The target is an archease domain-containing protein from Nitrososphaerota.

Target sequence: MRLSYRILDHATDAIVEVRAGSLDEAFTAAGRAVAEITLDTGSVKEIEEREITASGEDLHYLLFNWLEEVIYQIITGGFAISRISAKISGDKRTVRASTFGEPIDLERHGFHVEIKAPTFHEMEIDESDGVRLRFLLDL

Starting nanobody, numbered sequentially along the chain: DVQLQESGGGLVQAGGSLRLSCAASGSIDDFLSMGWWRQAPGKEREFVARIIYNEPPELADSVKGRFTISIDSAENTLALQMNRLKPEDTAVYYCFALEGGKYWGQGTQVTVSS

Predicted structure:
């Protein structure tokens, strides 16, 4: 599993790239990118388990809706995530995940940037040799 | 709407073994996580062991090396093998599942006498 992300010039977007052996691993890594871009996950204690579910008509919508739910749990839910375990349904139309963490503590966790939304712009999903994801987050 | 039913609790002497079982109404191979928590009199419920989808089993430090958690897909049950039991292990043991919500069994009593 390989995950990389960077903030683009003028801090308008973040680009995320994932290469993994499965969709489960790829969506897990994509969710981790959202958490790590938002705050310092290294200081987050795993004291609470929560759940995320998202669905989509195809993999692009599924990825988009998955990323929105992860952002929502952090920003609106006030939950700092340290670990994610995602499971994609057999028909590739649903993702369900356990998330582990604690209520956000701005002094301990810090706060890097608030992600506004994922985008479909330049979103790539390739399953021809393992799984490769590429997507942009609007900052 | 997951229903969980524990069994296998009872009275055992210190050093003995018990095997708890948890039957579930849905296919446990599809669950995000399952586990065991316990609650001793006058104490808060505490984590014992869990299995999270696509991750190694996790056990509390106090039971590592003595307890084992496993899934029996054919019987659709979650098991907790408890070896070298101590009086401190006396508690009601609850099965837990995460699958479209959090679900708890009614609990099974484990009593370890000295």

All structures and binding effects described here are predicted by computation; none was measured in a laboratory.

## Round 1: S33→G

Binder S33, in CDR1, hydrogen-bonds to target E49. What happens when S33→G removes its side chain?

The variant is predicted to bind far worse and has no reliable placement on the target. Losing the hydroxyl's bond is a likely cause, though glycine may also loosen the backbone. The starting design remains the parent, the best design so far.

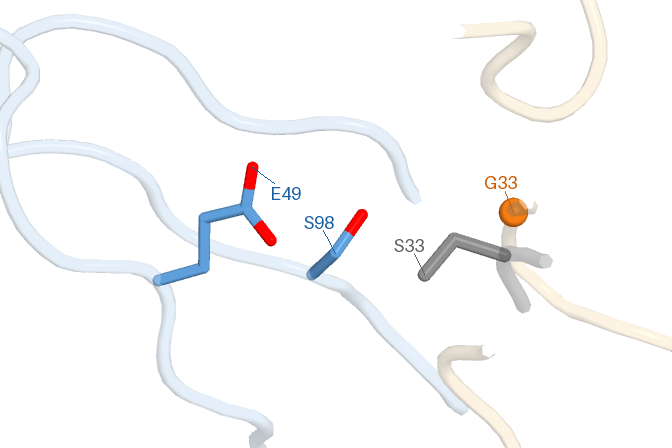
S33→G near target E49 and S98, with the old side chain in gray, the new residue in orange and the target in blue. Here and below, any dashes link polar atoms that lie close in one sampled model; the description keeps to bonds found in a majority of the models.

## Round 2: L32→Y and G100→D

Binder L32 rests against target E51, R96 and A97, while the backbone of G100, in CDR3, hydrogen-bonds to target E51. How do L32→Y and G100→D fare together?

The calculation strongly disfavors them, so the parent stays. The new contacts are uncertain. Tyrosine may be too bulky, and aspartate may repel target E51.

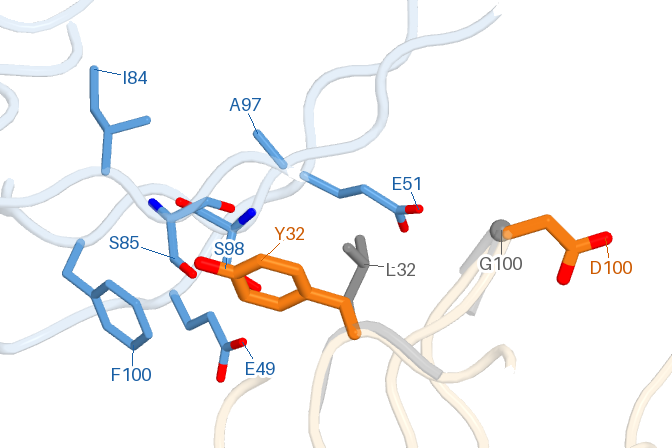
L32→Y and G100→D, overlaid on the parent's pose, near target E49, E51, A97 and S98.

## Round 3: L32→P and L98→Y

Both binder leucines touch target E51, with L98 of CDR3 also meeting target E49 and S98. What follows from L32→P and L98→Y?

The modelled interaction gets much weaker, and neither swap is kept. No clear binding mode emerges. Proline could distort CDR1, or tyrosine could crowd the target's strands.

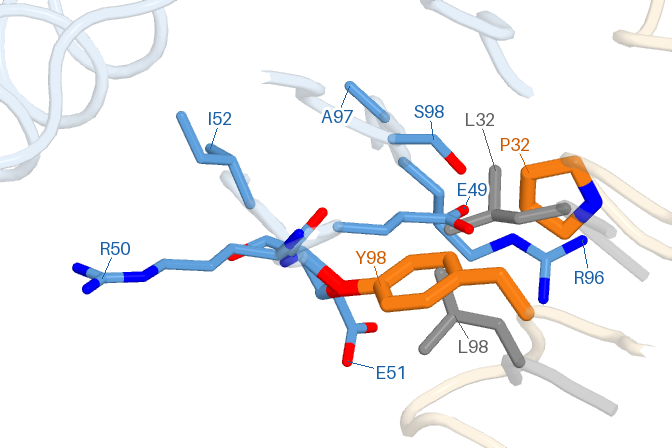
L98→Y and L32→P beside target E49, E51, R96 and S98.

## Round 4: D29→G, R50→N and E99→T

The backbone of binder D29 bonds to target K87, and binder E99 forms a salt bridge with target R96. Binder R50, in CDR2, lies against target F100, near the like charge of target R83. What do D29→G, R50→N and E99→T do?

This variant is far inferior by the score and is dropped. Its position on the target is unresolved. The missing salt bridge or a floppier CDR1 might be responsible, but the swaps cannot be separated.

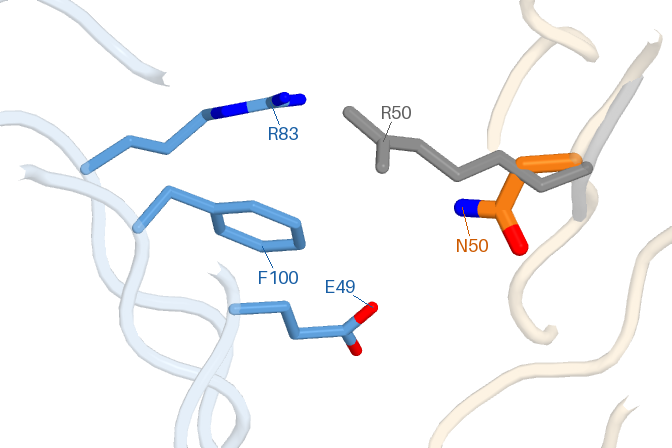
R50→N, overlaid on the parent's pose, with target E49, R83 and F100.

## Round 5: L32→H

Binder L32 sits among target E51, R96 and A97. What is the effect of L32→H alone?

It is predicted to be severely damaging, so leucine stays. No dependable contacts can be assigned. A flat, polar ring probably cannot reproduce leucine's fit against alanine and the carbon stems of the charged side chains.

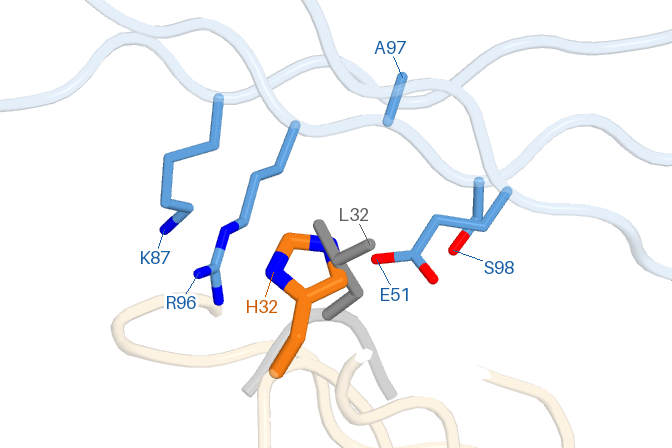
L32→H among target E51, K87, R96 and A97.

## Round 6: N54→G and G100→D

Binder N54, in CDR2, has no persistent target contact, whereas binder G100 bonds through its backbone to target E51. How does the design respond to N54→G with G100→D?

It is predicted to bind much worse, with no settled pose, and the parent stands. Aspartate beside target E51 is again a suspect, although a glycine at position 54 could also unsettle CDR2.

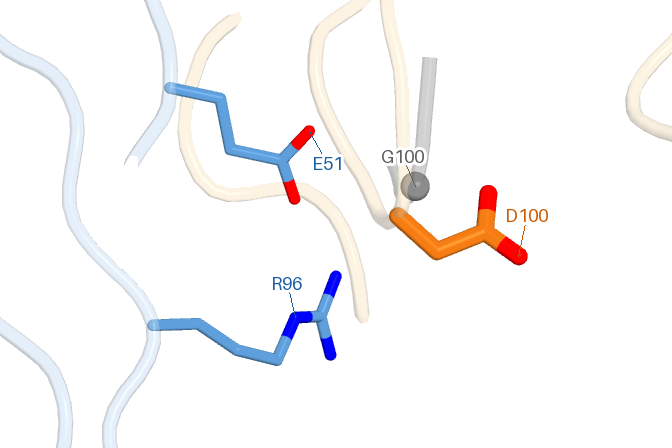
G100→D near target E51 and R96.

## Round 7: R50→H and L98→N

Binder R50 touches target F100, and binder L98 covers target E49, E51 and S98. What comes of R50→H and L98→N?

The pair is heavily disfavored by the calculation and is discarded. The binding geometry is uncertain. Asparagine may give up useful nonpolar contact, and histidine may fit poorly beside target F100.

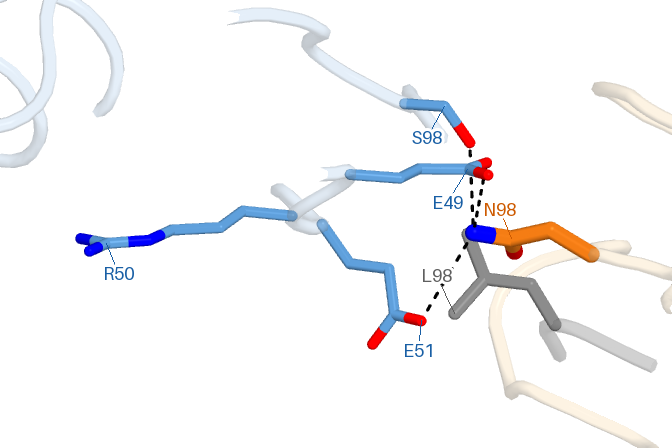
L98→N facing target E49, E51 and S98.

## Round 8: D29→W and E55→Q

Binder D29 reaches target K87 through its backbone, and E55, in CDR2, forms a salt bridge with target R83. What changes with D29→W and E55→Q?

The swaps are predicted to be tolerated, scoring about level with the parent, which is retained. W29 keeps the backbone bond, and Q55 hydrogen-bonds to R83. Binder R50 gains a salt bridge with target E46, while binder E58 comes close to that same acid. Neither removed charge seems essential, perhaps because both positions keep their partners.

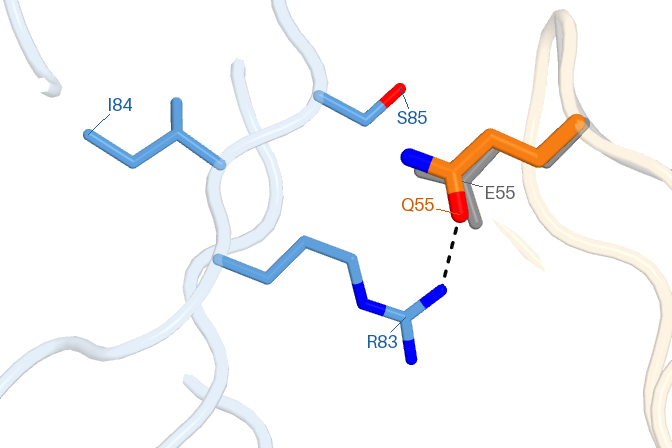
E55→Q beside target R83, I84 and S85.

## Round 9: Y53→H and G100→R

Binder Y53, in CDR2, lies against target D24, A86 and K87, hydrogen-bonds to D24 and makes a backbone bond to target S85. Binder G100 bonds to target E51. How do Y53→H and G100→R perform?

The modelled interaction becomes far weaker, and both are dropped. No trustworthy arrangement is found. Histidine may be too short to reach D24. Arginine complements E51 in charge, but its position may require glycine's small size or backbone freedom.

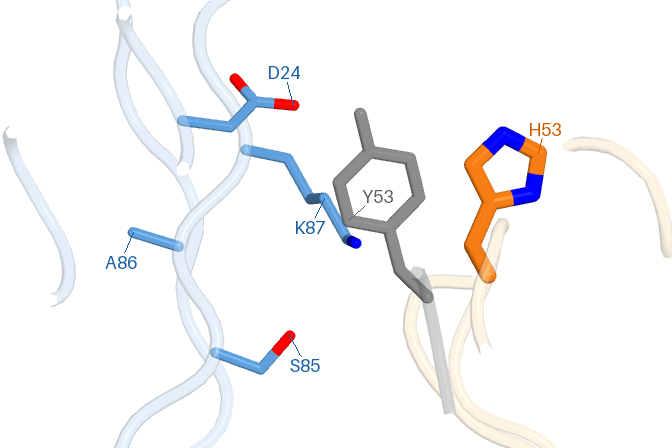
Y53→H with target D24, S85, A86 and K87.

## Round 10: L32→K and E58→K

Binder L32 contacts target R96 and its neighbors, and binder E58 forms a salt bridge with target R83. What results from L32→K and E58→K?

Predicted binding is far worse, leaving the parent in place. The complex is poorly defined. Each lysine would sit near a target arginine, so repulsion plausibly adds to the loss of the old contacts.

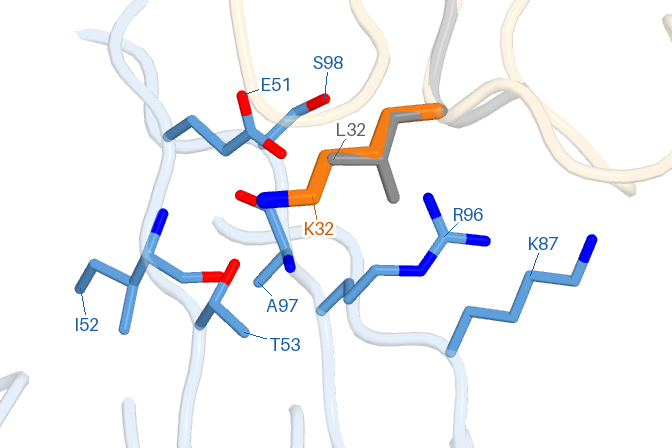
L32→K, overlaid on the parent's pose, near target E51, K87, R96 and A97.

## Round 11: D30→Y, R50→M and Y53→Q

Binder D30 makes backbone bonds to target K87 and R96 and a salt bridge with K87. Binder R50 touches target F100, and binder Y53 spans target D24 and S85 to K87. What do D30→Y, R50→M and Y53→Q bring?

By the score, the result is greatly inferior and is not carried forward. Its contacts cannot be read reliably. Losing the ring at position 53 is one plausible cause, though no swap is isolated.

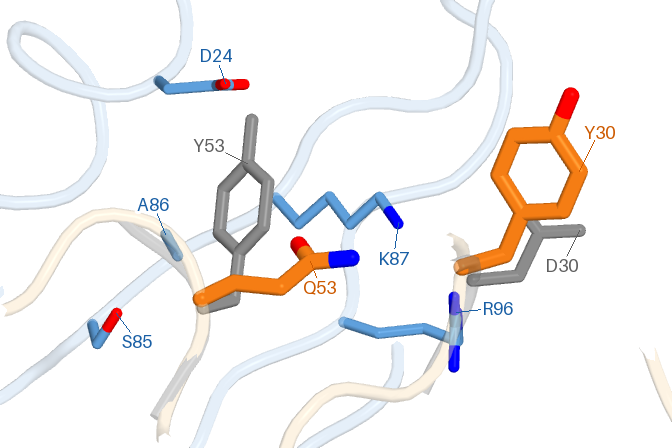
Y53→Q and D30→Y, overlaid on the parent's pose, with target D24, S85, K87 and R96.

## Round 12: L32→I and G101→A

Binder L32 leans on target E51, R96 and A97, and the backbone of binder G101 bonds to E51. How are L32→I and G101→A received?

Although chemically modest, they are predicted to be very damaging, and the parent stays. The nanobody finds no convincing placement. Isoleucine branches closer to the backbone and alanine adds a methyl group, so either might disturb a close fit around E51.

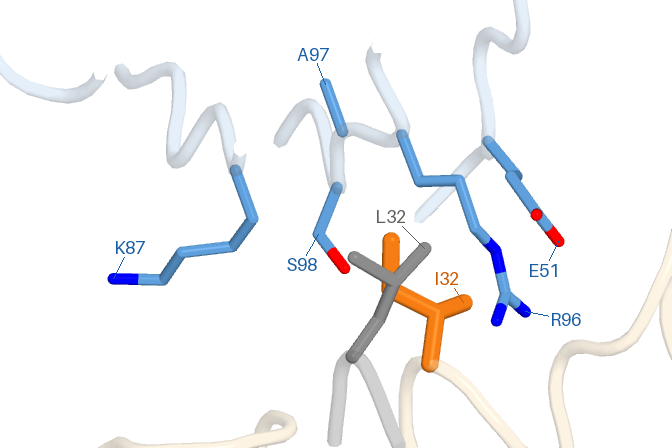
L32→I among target E51, R96, A97 and S98.

## Round 13: S33→E and E99→I

Binder S33 hydrogen-bonds to target E49, and binder E99 pairs with target R96. Where do S33→E and E99→I lead?

The calculation disfavors them by a wide margin, and neither is kept. The pose is unresolved. Glutamate probably repels E49 and, like glycine earlier, lacks serine's hydroxyl, while isoleucine cannot form a salt bridge.

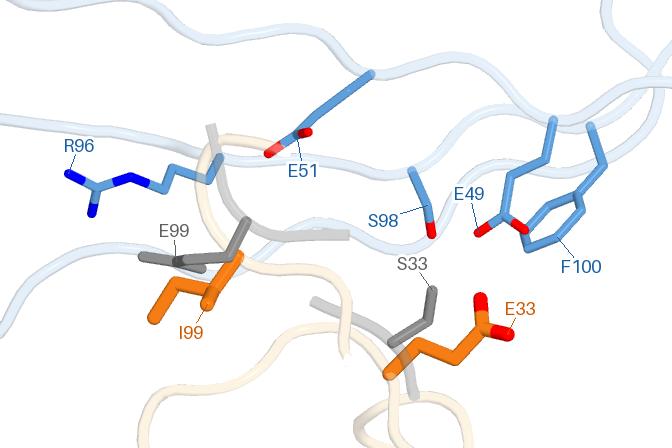
S33→E and E99→I near target E49, E51 and R96.

## Round 14: R50→L

Binder R50 contacts target F100 while holding its positive charge near target R83. What does R50→L do alone?

The variant is predicted to bind better and becomes the parent. L50 nestles against target E49 and F100. Binder F47 now touches F100 too, and binder E58 meets target E46 despite their like charges. The backbone bonds from binder D29 to target K87 and binder D30 to target R96 disappear.

Leucine probably helps by keeping nonpolar contact while removing repulsion from R83. Asparagine, histidine and methionine also removed the full charge here, but their companion swaps could have hidden any benefit.

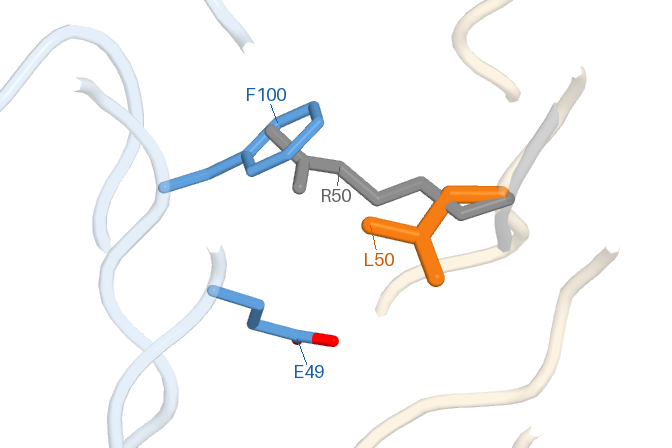
R50→L with target E49 and F100, the old binder overlaid on the new pose.

## Round 15: M34→T and I52→V

In the new parent, binder M34 has no lasting target contact, and I52, in CDR2, touches target R83 and F100. How do M34→T and I52→V compare?

The modelled interaction gets stronger, and both swaps join L50 in the parent. V52 touches only F100, and T34 still has no steady partner. Binder D30 gains a salt bridge with target K87 and recovers its backbone bond to target R96. Binder F47, L50 and E58 lose their packing against target F100, E49 and E46, respectively.

Smaller side chains may let the loops settle differently, but the contacts do not clearly explain the gain.

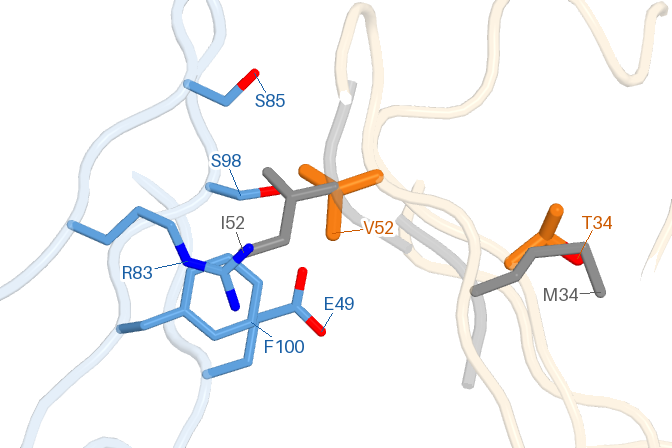
I52→V and M34→T with target E49, R83, S85 and F100.

## Round 16: L50→R, E55→W and E99→D

Binder L50 touches target F100, while binder E55 and E99 form salt bridges with target R83 and R96, respectively. What happens with L50→R, E55→W and E99→D?

The combination is superior by the score, and all three swaps are kept. W55 lies across target R83, S85 and F100, and D99 preserves the bridge to R96. The restored R50 touches F100 and is again near R83, but it also forms a salt bridge with target E46. Binder D30 loses its bridge to target K87.

Tryptophan's broad surface may outweigh the charge pair it replaces, and pairing with E46 may offset arginine's earlier drawback. No single swap can be given the credit.

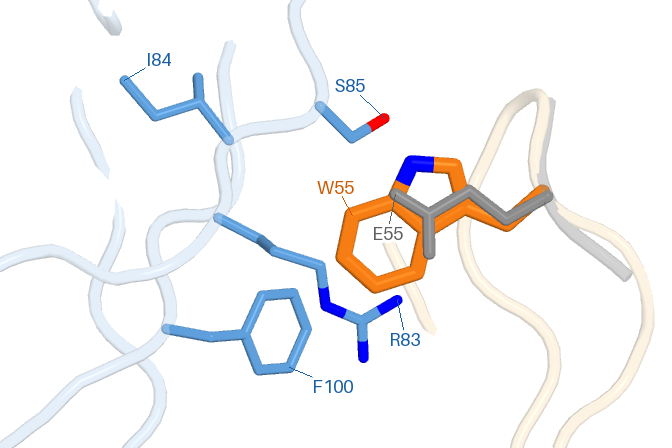
E55→W beside target R83, S85 and F100.

## What the predictions favor

The best design overall comes from round 16. It carries M34→T, I52→V, E55→W and E99→D, with position 50 back at arginine. It is predicted to bind far better than the start, and its interface is modelled with confidence.

Final sequence: DVQLQESGGGLVQAGGSLRLSCAASGSIDDFLSTGWWRQAPGKEREFVARIVYNWPPELADSVKGRFTISIDSAENTLALQMNRLKPEDTAVYYCFALDGGKYWGQGTQVTVSS

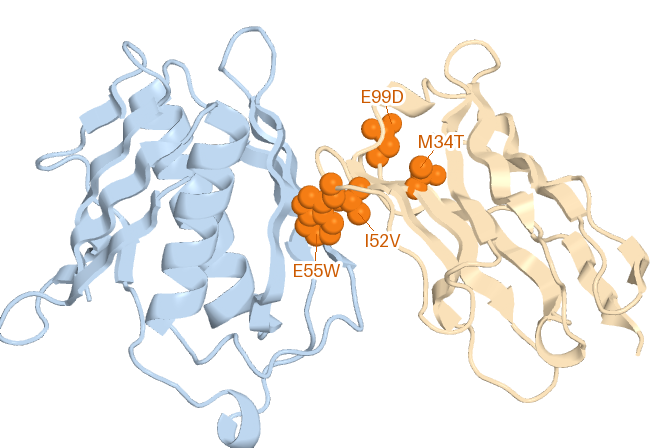
The final complex, with the target pale blue, the binder pale orange and side chains that differ from the start as orange spheres.

Around target E49, E51 and R96 to S98, the predictions favor binder leucines at 32 and 98, serine at 33, and glycines at 100 and 101 whose backbones bond to E51. An acid at 99 pairs with R96, supported by the backbone of binder D30, while binder K102 bonds to the backbone of E49. Binder Y53 links the target's helix at D24 to its strand at S85 to K87. Among these positions, only 32 and 33 are tested alone.

The room for change lies mainly opposite target F100 and R83. There the predictions favor a design with valine at 52, a large aromatic at 55 and an acid retained at 58. Position 50 takes leucine, or arginine in a setting where it reaches target E46.

The calculations argue against histidine at 32 and glycine at 33. With less certainty, since the swaps come in combinations, they also argue against other replacements of the two leucines, enlarging the CDR3 glycines, giving up Y53 or the acid at 99, and placing new acids beside target E49 or E51.